# Mutations in a Minibinder Against an SMI1/KNR4 Family Protein

The target is an SMI1/KNR4 family protein from Streptomyces, possibly one domain of it.

Target sequence: MLPAVARLARLVPPPAPPRPHDWSGVEARLGSALPADYRQLVDLYGGGFFAFPDDCRDQEIRLLAPGQEEPHNDLVAQSAERAEILADLWEQGEPRPAELRAAGSAVLPFAYVEGNGHFLYWLLRPGTAPHDWTVILNEGRGPEWEHYGVPAADFLLGVLTGTTDSSYFDPPTRTPRFLPDSAPRH

Starting binder sequence: RRRRRRRFPPHRADLGGVRLFVFVDVDEDGEVSVFVLKRNPELRVSVTVEVTKVGGRYSAEVTVELV

Modelled complex:
């Protein structure tokens, strides 16, 4: 287990025993390999969201997962939709951030802020392996991108502990939790 | 400082095989703004947005029609 994932699991106990996924099948459908930290997070938590409120507001990050009935929460479906949206925005004059100007650069979403359209992506630089991908945020459209320069699990741990400097997240004032999407089917 | 805008997930519409997305934002003053993303700029659409607030939560209902 990667250190950031282990620390996150101690801070926010997973709701159930780990459930392995068919990651090779998921990666084939996605058309991309996935970082080990994300795969461990999904095996531990499944689909759902981290809640880490401060005194004034809820702060909720929904973790995308494979095999979700709701397409908006499904890793593969959301990856396709976000790619379409960004391509259209950029073709119609929205500027690319500097991080995405090199040919072959891309983003792949792994989470979004629950209740709004702020997306958390991996930044895929040409020639980098998945374990080197870092987190970048965009408000769903618009020229503002905020790059955090760390892997996804490190980013999540940082925002849930209030140690990440972010324009979008405040340090939480209550114990963070994870709220899973679904009860098991009968 | 930090952005406090409420931005809804984009509303997807498919009109005659042409897909578009509608972005709805609510600012801190409760002002609603709408942005329409369509591949064909000559396609004319009518967009109606109804934003309601119940129990401190915003919801948005979006209708898109060809003009």
């Amino acid at each position: 287990m990667l250190p950031a994932v282990a620390r996150l699991a101690r801070l926010v106990p997973p709701p159930a025993p780990p459930r392995p996924h068919d990651w090779s099948g998921v990666e084939a459908r996605l058309g991309s390999a996935l970082p080990a930290d994300y795969r461990q997070l999904v095996d531990l938590y499944g689909g759902g969201f981290f809640a880490f409120p401060d005194d004034c507001r809820d702060q909720e990050i929904r973790l995308l997962a494979p095999g979700q009935e709701e397409p908006h929460n499904d890793l593969v479906a959301q990856s396709a939709e976000r790619a379409e949206i960004l391509a259209d925005l950029w073709e119609q004059g929205e500027p690319r951030p500097a991080e995405l100007r090199a040919a072959g650069s891309a983003v792949l979403p792994f989470a979004y802020v629950e209740g709004n359209g702020h997306f958390l992506y991996w930044l895929l630089r040409p020639g980098t392996a998945p374990h080197d991908w870092t987190v970048i945020l965009n408000e769903g459209r618009g020229p503002e991108w905020e790059h955090y320069g760390v892997p996804a699990a490190d980013f999540l741990l940082g925002v849930l502990t209030g140690t990440t400097d972010s324009s979008y997240f405040d340090p939480p004032t209550r114990t963070p939790r994870f709220l899973p999407d679904s009860a098991p089917r009968h | 400082r930090r952005r406090r805008r409420r931005r809804f997930p984009p509303h997807r519409a498919d009109l005659g095989g042409v897909r578009l997305f509608v972005f709805v934002d609510v600012d801190e003053d409760g002002e609603v703004s709408v942005f329409v993303l369509k591949r064909n700029p000559e396609l004319r659409v009518s967009v109606t947005v109804e934003v309601t607030k119940v129990g401190g939560r915003y919801s948005a209902e979006v209708t898109v029609e060809l003009v």

All structures and binding effects described here are computed predictions; none has been measured.

1. What does Arg12→Tyr, on the binder's second strand, do to the starting design, which serves as the first template? It scores far below the template, which stays in place. Arg12 makes only light contact with the target's Glu81, and Tyr12 makes no lasting contact at all. Nearby, binder Arg2 trades its salt bridge with target Asp170 for one with Glu144, Arg39 gains one with Glu84, and Pro9 leaves His72. Losing a positive charge beside an acidic patch probably hurts, though so light a contact does not explain so large a drop.

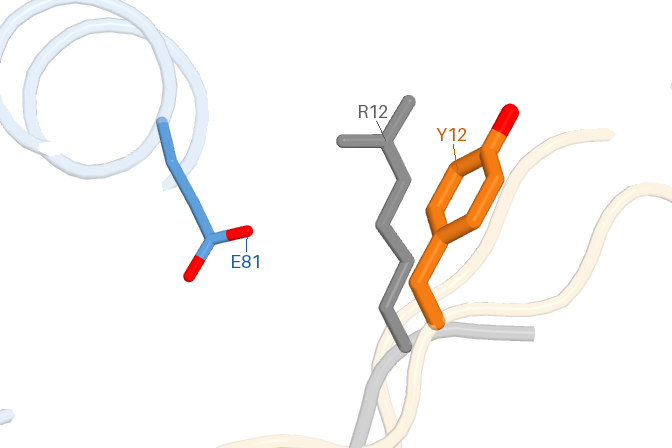
Close-up of Arg12→Tyr near target Glu81, with the old side chain in gray, the new one in orange and the target in blue. Dashes in these pictures mark polar contacts in a single prediction; the discussion ignores those that don't recur across predictions.

2. Can the binder take Arg2→Met in its leading loop, Arg19→Asn on strand 3 and Arg39→Tyr in a later loop, all at once? The triple mutant scores far below the template and is dropped. Arg2 lies against target Ser167, Tyr168 and Phe169 and bridges to Asp170; Met2 keeps only Tyr168. Arg19 loses its salt bridge with Glu84, Arg39 loses its own with Asp88, and the replacements just graze those residues. Unchanged Arg3 also lets go of Glu139. The likely cost is lost charge pairing, but the step cannot say which mutation matters most.

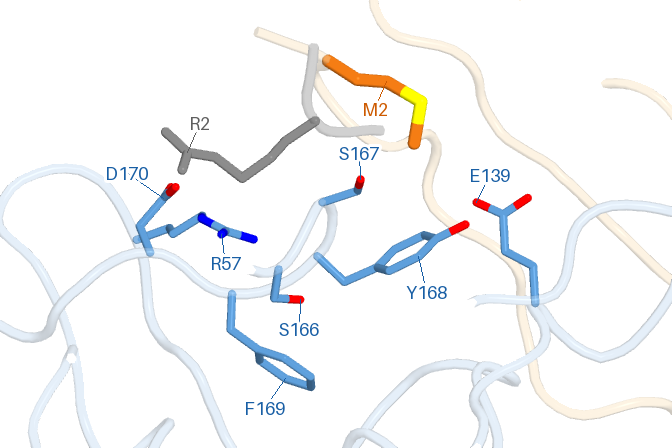
Close-up of Arg2→Met with target residues Arg57, Glu139, Ser167, Tyr168, Phe169 and Asp170.

3. How does the starting design respond to Arg3→Tyr and Arg4→Thr in the leading loop, together with Leu37→Ala on strand 4? It scores below the template, so none of the three is kept. Arg3 gives up salt bridges with target Glu139 and Glu144, and Tyr3 only brushes Arg57. Thr4 has no lasting contact, although it does remove a positive charge from beside Arg57. Leu37 nestles against Ile85, Asp88 and Leu89, while Ala37 reaches only Leu89. New contacts from Phe23 to Leu89 and from the backbone of Val36 to Gln92 do not make up the difference. The smaller Ala37 may leave a gap, but the mutations are not separated.

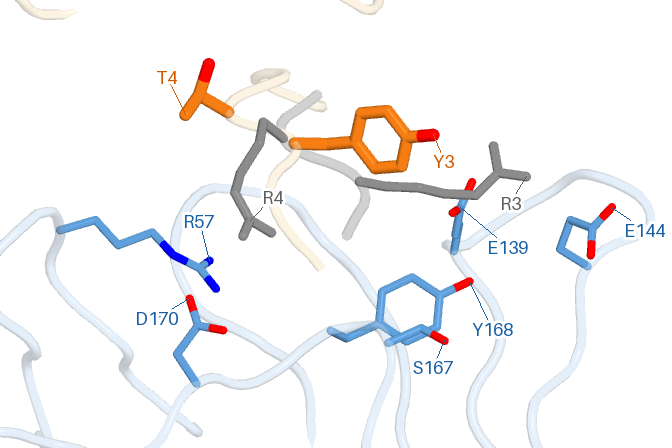
Close-up of Arg3→Tyr and Arg4→Thr with target residues Arg57, Glu139, Glu144, Ser167, Tyr168 and Asp170.

4. What if Phe21→Glu is made alone, in the middle of strand 3? This one scores far below the template, which is unchanged. Phe21 rests on target Glu81 and Ile85. With Glu21 the model no longer places the binder with confidence, so no new contacts can be read. A plausible reason is charge: Glu21 would bring a negative group up to the target's own Glu81.

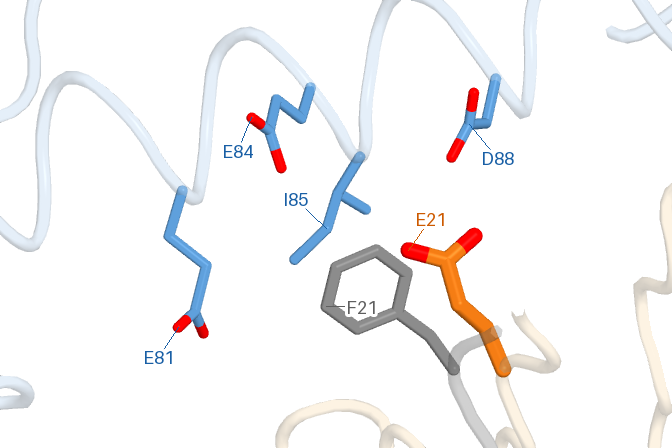
Close-up of Phe21→Glu with target residues Glu81, Glu84, Ile85 and Asp88.

5. Do two conservative changes, Arg6→Lys on strand 1 and Phe35→Val on strand 4, pass unnoticed? They do not: the pair scores below the template and is set aside. Lys6 keeps what Arg6 has, a side-chain hydrogen bond to the backbone of target Gly115 and contact with that glycine. Val35 still touches Arg141 but loses Leu89, and binder Arg2 moves away from Arg57. The smaller Val35 probably covers less of the greasy surface, yet a cost from Lys6 cannot be excluded.

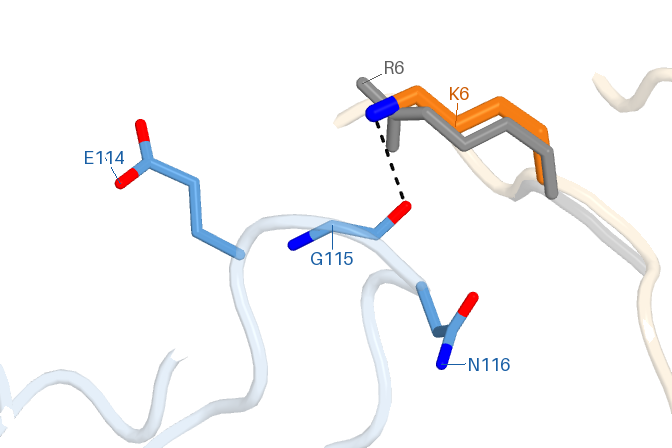
Close-up of Arg6→Lys with target residues Glu114, Gly115 and Asn116.

6. What follows from Arg7→Glu on strand 1, Phe21→Ile on strand 3 and Leu37→Lys on strand 4? The combination scores far below the template, and the starting design remains the one to build on. The binder's placement becomes uncertain, so only the old contacts can be described. Arg7 pairs backbone to backbone with target Gly117, and its side chain hydrogen-bonds to the backbone of Glu139 and Arg141. Phe21 covers Glu81 and Ile85; Leu37 covers Ile85, Asp88 and Leu89. A charged Lys37 likely suits greasy Ile85 and Leu89 poorly, but the blame cannot be divided among the three.

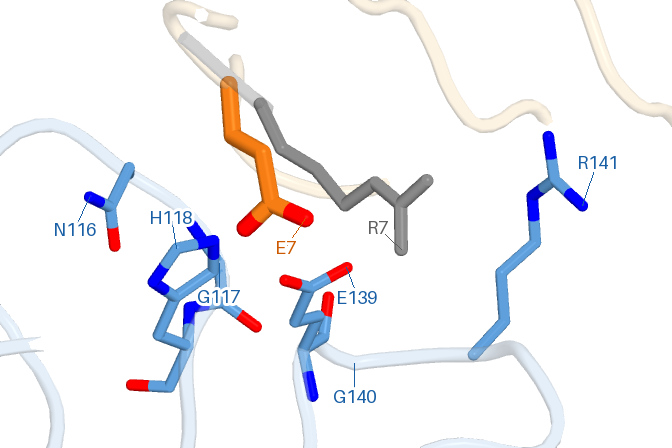
Close-up of Arg7→Glu, the variant laid onto the earlier design's pose, with target residues Asn116, Gly117, His118, Glu139, Gly140 and Arg141.

7. Where do Arg2→Met and Arg4→Gln in the leading loop, with Phe23→Glu on strand 3, take the design? It scores above the template and becomes the new one. Met2 has no lasting contact, and Gln4 lightly touches target Arg57 and Asp58 where Arg4 had set like charge against Arg57. Phe23 lies on Arg141, whereas Glu23 forms a salt bridge with it. Arg5 now hydrogen-bonds through its side chain to the backbone of Asn116, while Arg3 loses its salt bridge with Glu139. The opposite charge facing Arg141 is a likely benefit, though the three mutations arrive together.

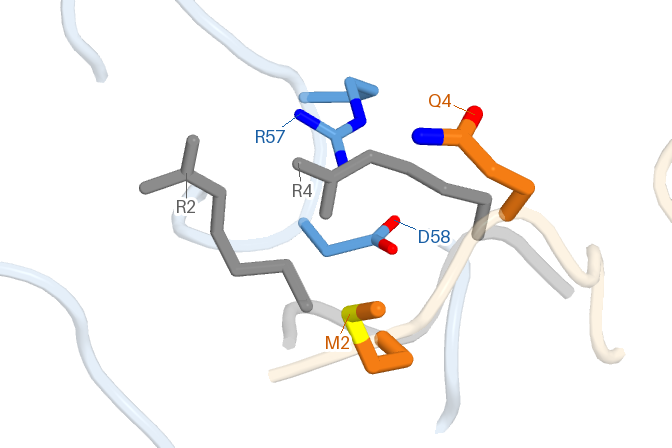
Close-up of Arg2→Met and Arg4→Gln, the old binder laid onto the new pose, with target residues Arg57 and Asp58.

8. On this new template, what happens with Gln4→Arg and Pro10→Ala, both in loops? The result scores below the template, which is retained. Arg4 returns a positive charge to the neighborhood of target Arg57, and Ala10 loses the contact that Pro10 has with Ile85. Elsewhere, Arg3 regains its salt bridge with Glu139 and Arg12 settles against Glu81, but Arg6 leaves Gly115, Arg19 loosens from Glu84 and Phe21 from Glu81. Repulsion between Arg4 and Arg57 may contribute; the smaller Ala10 could matter as well.

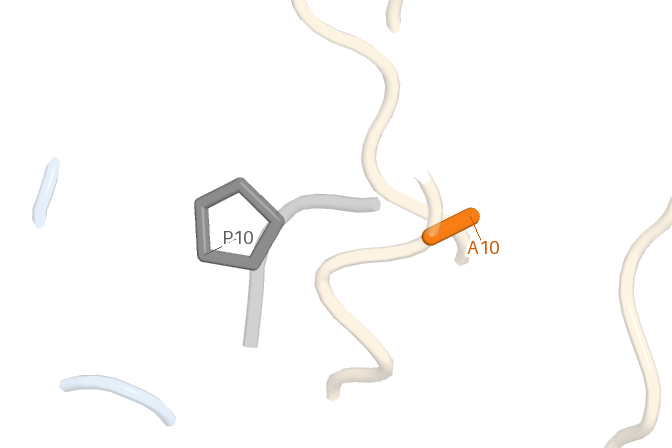
Close-up of Pro10→Ala, the old binder laid onto the new pose, with no target residue near enough to be drawn.

9. Are two arginines dispensable, with Arg3→Asn in the leading loop and Arg19→Asn on strand 3? The double mutant scores level with the template, so the template is kept. Asn3 gives up a salt bridge with target Asp170, and Asn19 replaces a salt bridge with Glu84 by a faint touch. Arg6 also loses its contact with Gly115. These charge pairs may add little to predicted binding here, or the two mutations may offset each other.

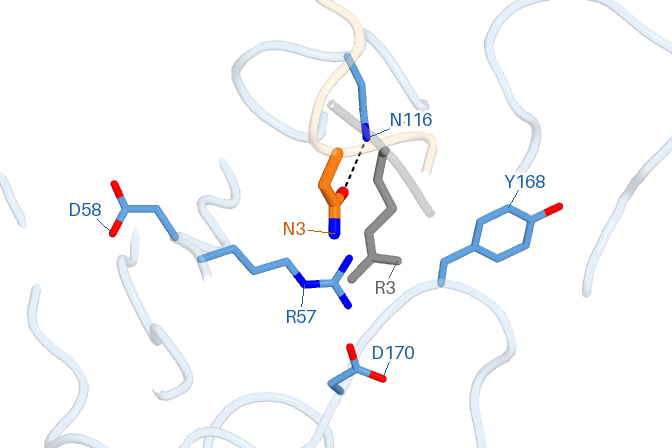
Close-up of Arg3→Asn with target residues Arg57, Asp58, Asn116, Tyr168 and Asp170.

10. What does Arg6→Tyr, a single mutation on strand 1, change? It scores above the template and replaces it. The contact list hardly moves: Arg6 and Tyr6 both rest on target Gly115. That does not explain the gain by itself, although a flat aromatic ring may suit the bare surface of a glycine better than a charged chain does.

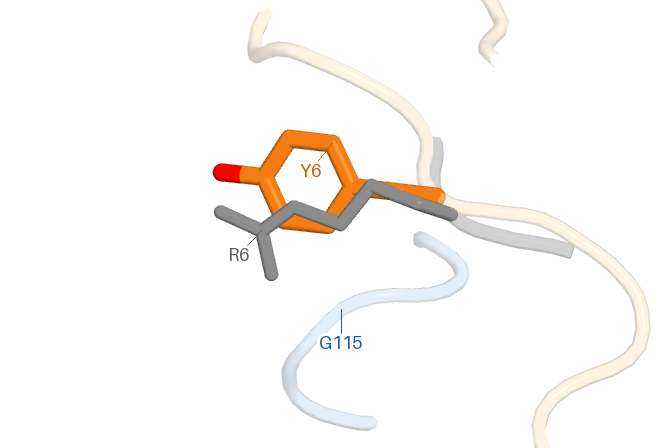
Close-up of Arg6→Tyr with target residue Gly115.

11. With Tyr6 in place, does it matter if the leading loop reverts by Met2→Arg? Hardly: the reversion scores about the same as the template and is not adopted. Met2 touches target Arg57, while Arg2 has no lasting contact. Neighboring Arg1 moves against Arg57 instead, which may be why the loss goes unnoticed.

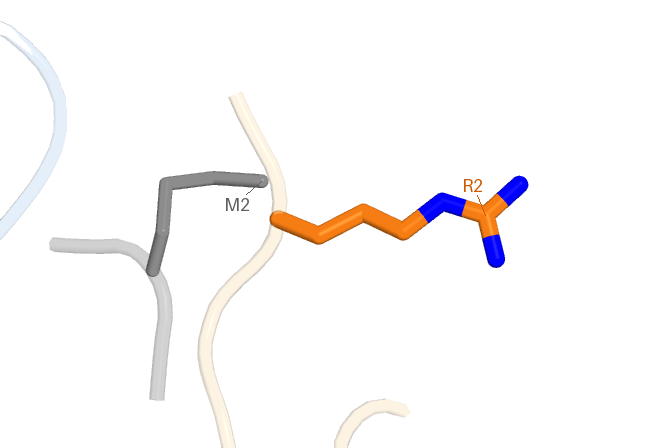
Close-up of Met2→Arg, the old binder laid onto the new pose, with no target residue near enough to be drawn.

12. What if Met2→Arg is joined by Tyr6→Arg on strand 1 and Lys38→Arg in the loop after strand 4? This set scores below the template, so Met2, Tyr6 and Lys38 all stay. Arg2 now bridges to target Glu139 and Glu144 and lies on Tyr168, Arg6 still sits on Gly115, and the backbone of residue 38 still hydrogen-bonds to Gln92. Arg19 loses a salt bridge with Asp88. Since Met2→Arg alone is neutral on this template, the loss of aromatic Tyr6 is a reasonable suspect, but Arg38 is not ruled out.

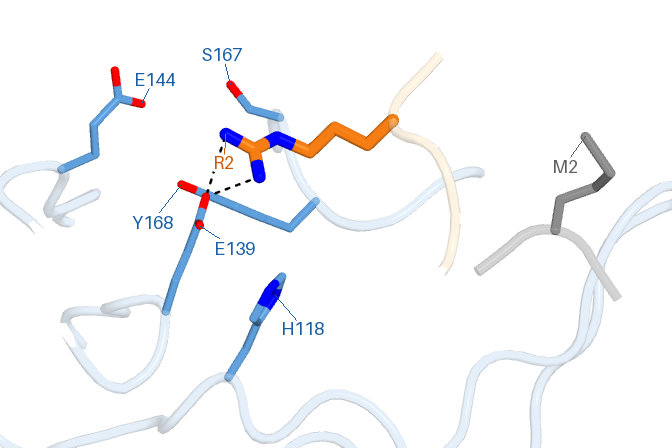
Close-up of Met2→Arg, the old binder laid onto the new pose, with target residues His118, Glu139, Glu144, Ser167 and Tyr168.

13. Can Arg7→Gln on strand 1, Pro9→Gln in the next loop and Arg19→Gly on strand 3 be combined? They score far below the template, which carries on unchanged, and the binder's position can no longer be trusted. In the template, Arg7 pairs through its backbone with target Gly115, rests on Asn116 and hydrogen-bonds through its side chain to the backbone of Glu139. Pro9 touches His72, and Arg19 bridges to Glu84 and Asp88. Neutral Gln7 probably suits the site near acidic Glu139 less well, but no single mutation can be held responsible.

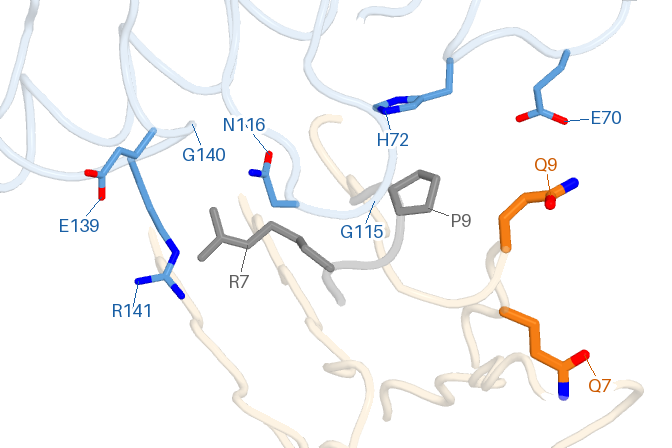
Close-up of Arg7→Gln and Pro9→Gln, the variant laid onto the earlier design's pose, with target residues including His72, Gly115, Asn116, Glu139 and Arg141.

14. How well are Arg5→Asn on strand 1 and the loop mutations Pro10→Ile and Arg39→Asn tolerated? Poorly, for the trio scores far below the template and is discarded. Arg5 hydrogen-bonds through its side chain to the backbone of target Asn116, while Asn5 only skims Gly115. Ile10 has looser contact with Ile85 than Pro10 does, and Asn39 keeps the same faint touches on Asp88 and Gln92 as Arg39. Binder Asp25 also loses its salt bridge with Arg141. The shorter Asn5 perhaps cannot reach as Arg5 does, though Ile10 may share the cost.

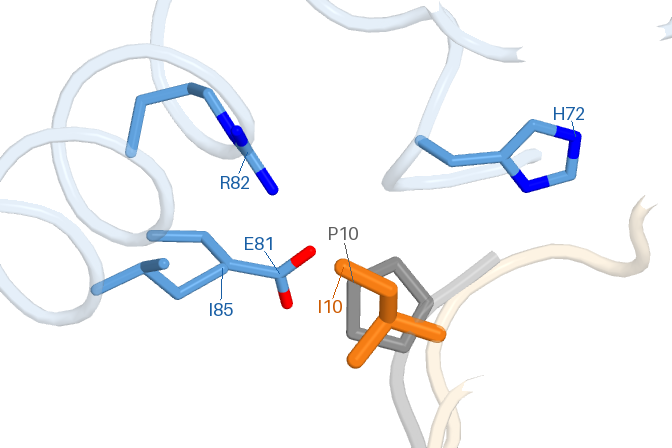
Close-up of Pro10→Ile with target residues His72, Glu81, Arg82 and Ile85.

15. What comes of Gln4→Asp in the leading loop with Arg19→Ala on strand 3? The pair scores above the template and becomes the new one. Gln4 has no lasting contact, whereas Asp4 forms a salt bridge with target Arg57. Ala19 merely grazes Glu84, giving up the salt bridges Arg19 had with Glu84 and Asp88. The leading loop also settles: Arg1 pairs backbone to backbone with Ser167, and Met2 reaches Asn116 and His118. Opposite charges at Asp4 and Arg57 probably help, but the share due to Ala19 is unknown.

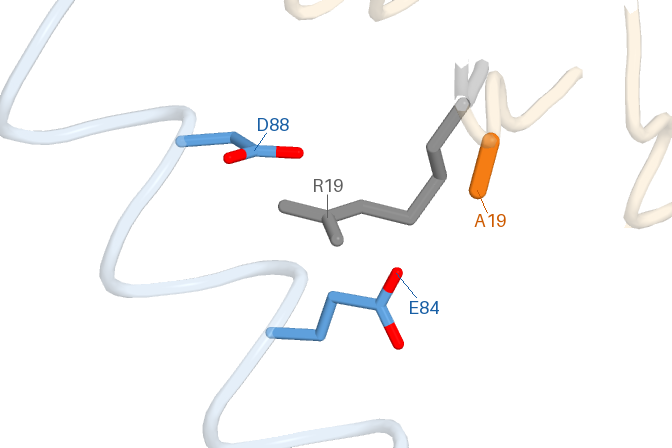
Close-up of Arg19→Ala with target residues Glu84 and Asp88.

16. Does the new template accept Tyr6→Ser on strand 1 and Leu37→His on strand 4? It scores far below the template with both, and neither is kept. The predicted placement breaks down, leaving no new contacts to interpret. What is at stake is Tyr6 on target Gly115 and Leu37 among Ile85, Asp88 and Leu89. Both replacements are more polar, which probably weakens greasy contact, but their effects cannot be told apart.

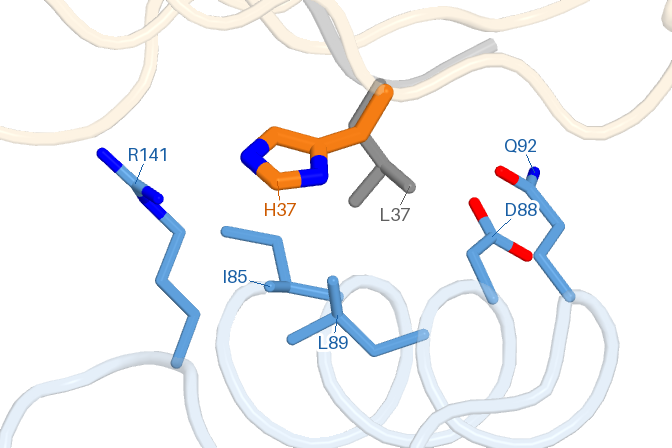
Close-up of Leu37→His, the variant laid onto the earlier design's pose, with target residues Ile85, Asp88, Leu89, Gln92 and Arg141.

17. What happens when Met2→Arg is tried again, now with Gly16→Ala in a loop? The double mutant scores below the template, so Met2 and Gly16 remain. Met2 here lies among target Val113, Asn116, His118, Tyr168 and Phe169 and pairs through its backbone with Tyr168. Arg2 only grazes Arg57, Ser167 and Tyr168, and Arg3 and Arg5 lose hydrogen bonds with Asn116. Residue 16 has no lasting target contact either way. Uncharged Met2 probably suits this largely greasy pocket better, though an indirect effect of Ala16 remains possible.

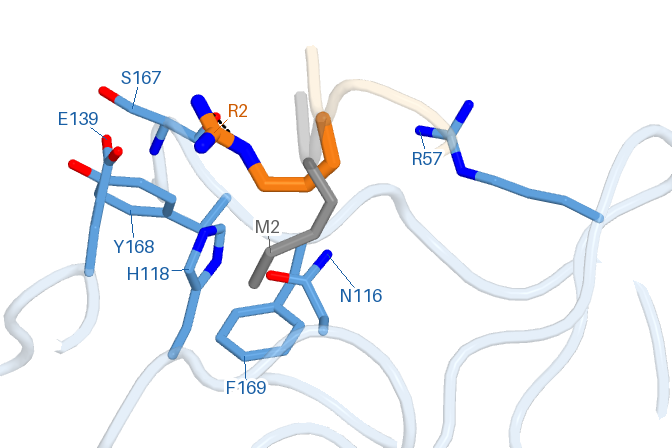
Close-up of Met2→Arg with target residues Arg57, Asn116, His118, Glu139, Ser167, Tyr168 and Phe169.

18. Would an aromatic residue do in the same pocket, with Met2→Phe made alongside Glu23→Pro on strand 3? The combination scores far below the template, which is kept, and the model gives no dependable placement. Met2's contacts are those just described, and Glu23 holds a salt bridge with target Arg141. Pro23 removes that charge and is generally a poor fit within a strand, a likely source of trouble. Phe2 therefore has no fair test here.

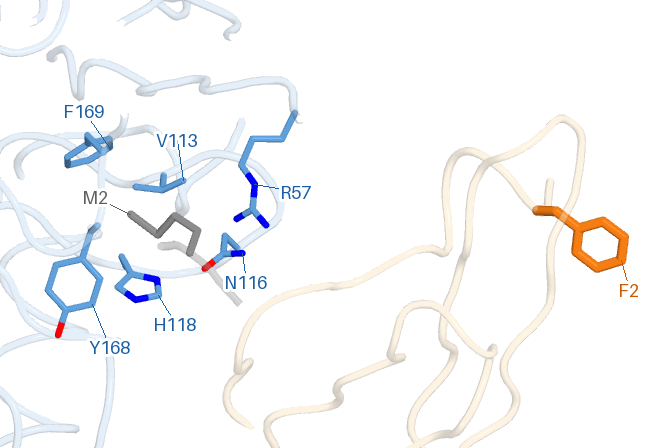
Close-up of Met2→Phe, the variant laid onto the earlier design's pose, with target residues Arg57, Val113, Asn116, His118, Tyr168 and Phe169.

The best design overall is the template from step 15, which scores far above the starting design. It carries Met2, Asp4, Tyr6, Ala19 and Glu23, and its predicted interface is confident.

Final binder sequence: RMRDRYRFPPHRADLGGVALFVEVDVDEDGEVSVFVLKRNPELRVSVTVEVTKVGGRYSAEVTVELV

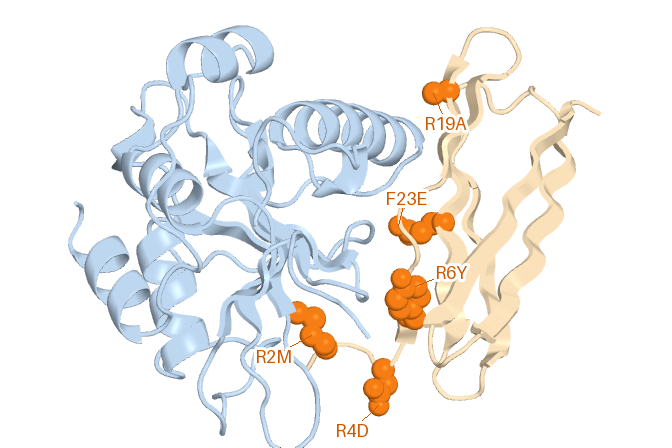
The whole final complex, with the target in pale blue, the binder in pale orange, and the side chains that differ from the start as orange spheres.

What does this target want from a binder? The predictions favor a greasy center with charges matched around it. Phe21 and Leu37 cover target Ile85, with Leu37 and Phe35 reaching Leu89. The evidence is firmest for Phe21, where Glu fails alone; smaller or polar replacements at 35 and 37 lose only in company. Tyr6 against Gly115 is backed by a single-mutation gain. Met2 suits the pocket around Tyr168 and Phe169 once the leading loop settles there, but Arg2 is neutral on an earlier template.

Around that center, charge should oppose charge. Target Arg57 and Arg141 favor acidic partners, as with Asp4 and Glu23, though both arrived with other mutations. On the acidic side, Arg12 is worth keeping, since its loss alone is costly. Arg5 and Arg7 also look valuable near Asn116 and Glu139, with less certainty because they change only in groups. Not every arginine is needed: Ala19 sits in the best design, and Asn at 3 and 19 together costs nothing noticeable.

The things to avoid are a negative charge at position 21, extra positive charge beside Arg57, and, more tentatively, proline within strand 3 or changes to Pro10.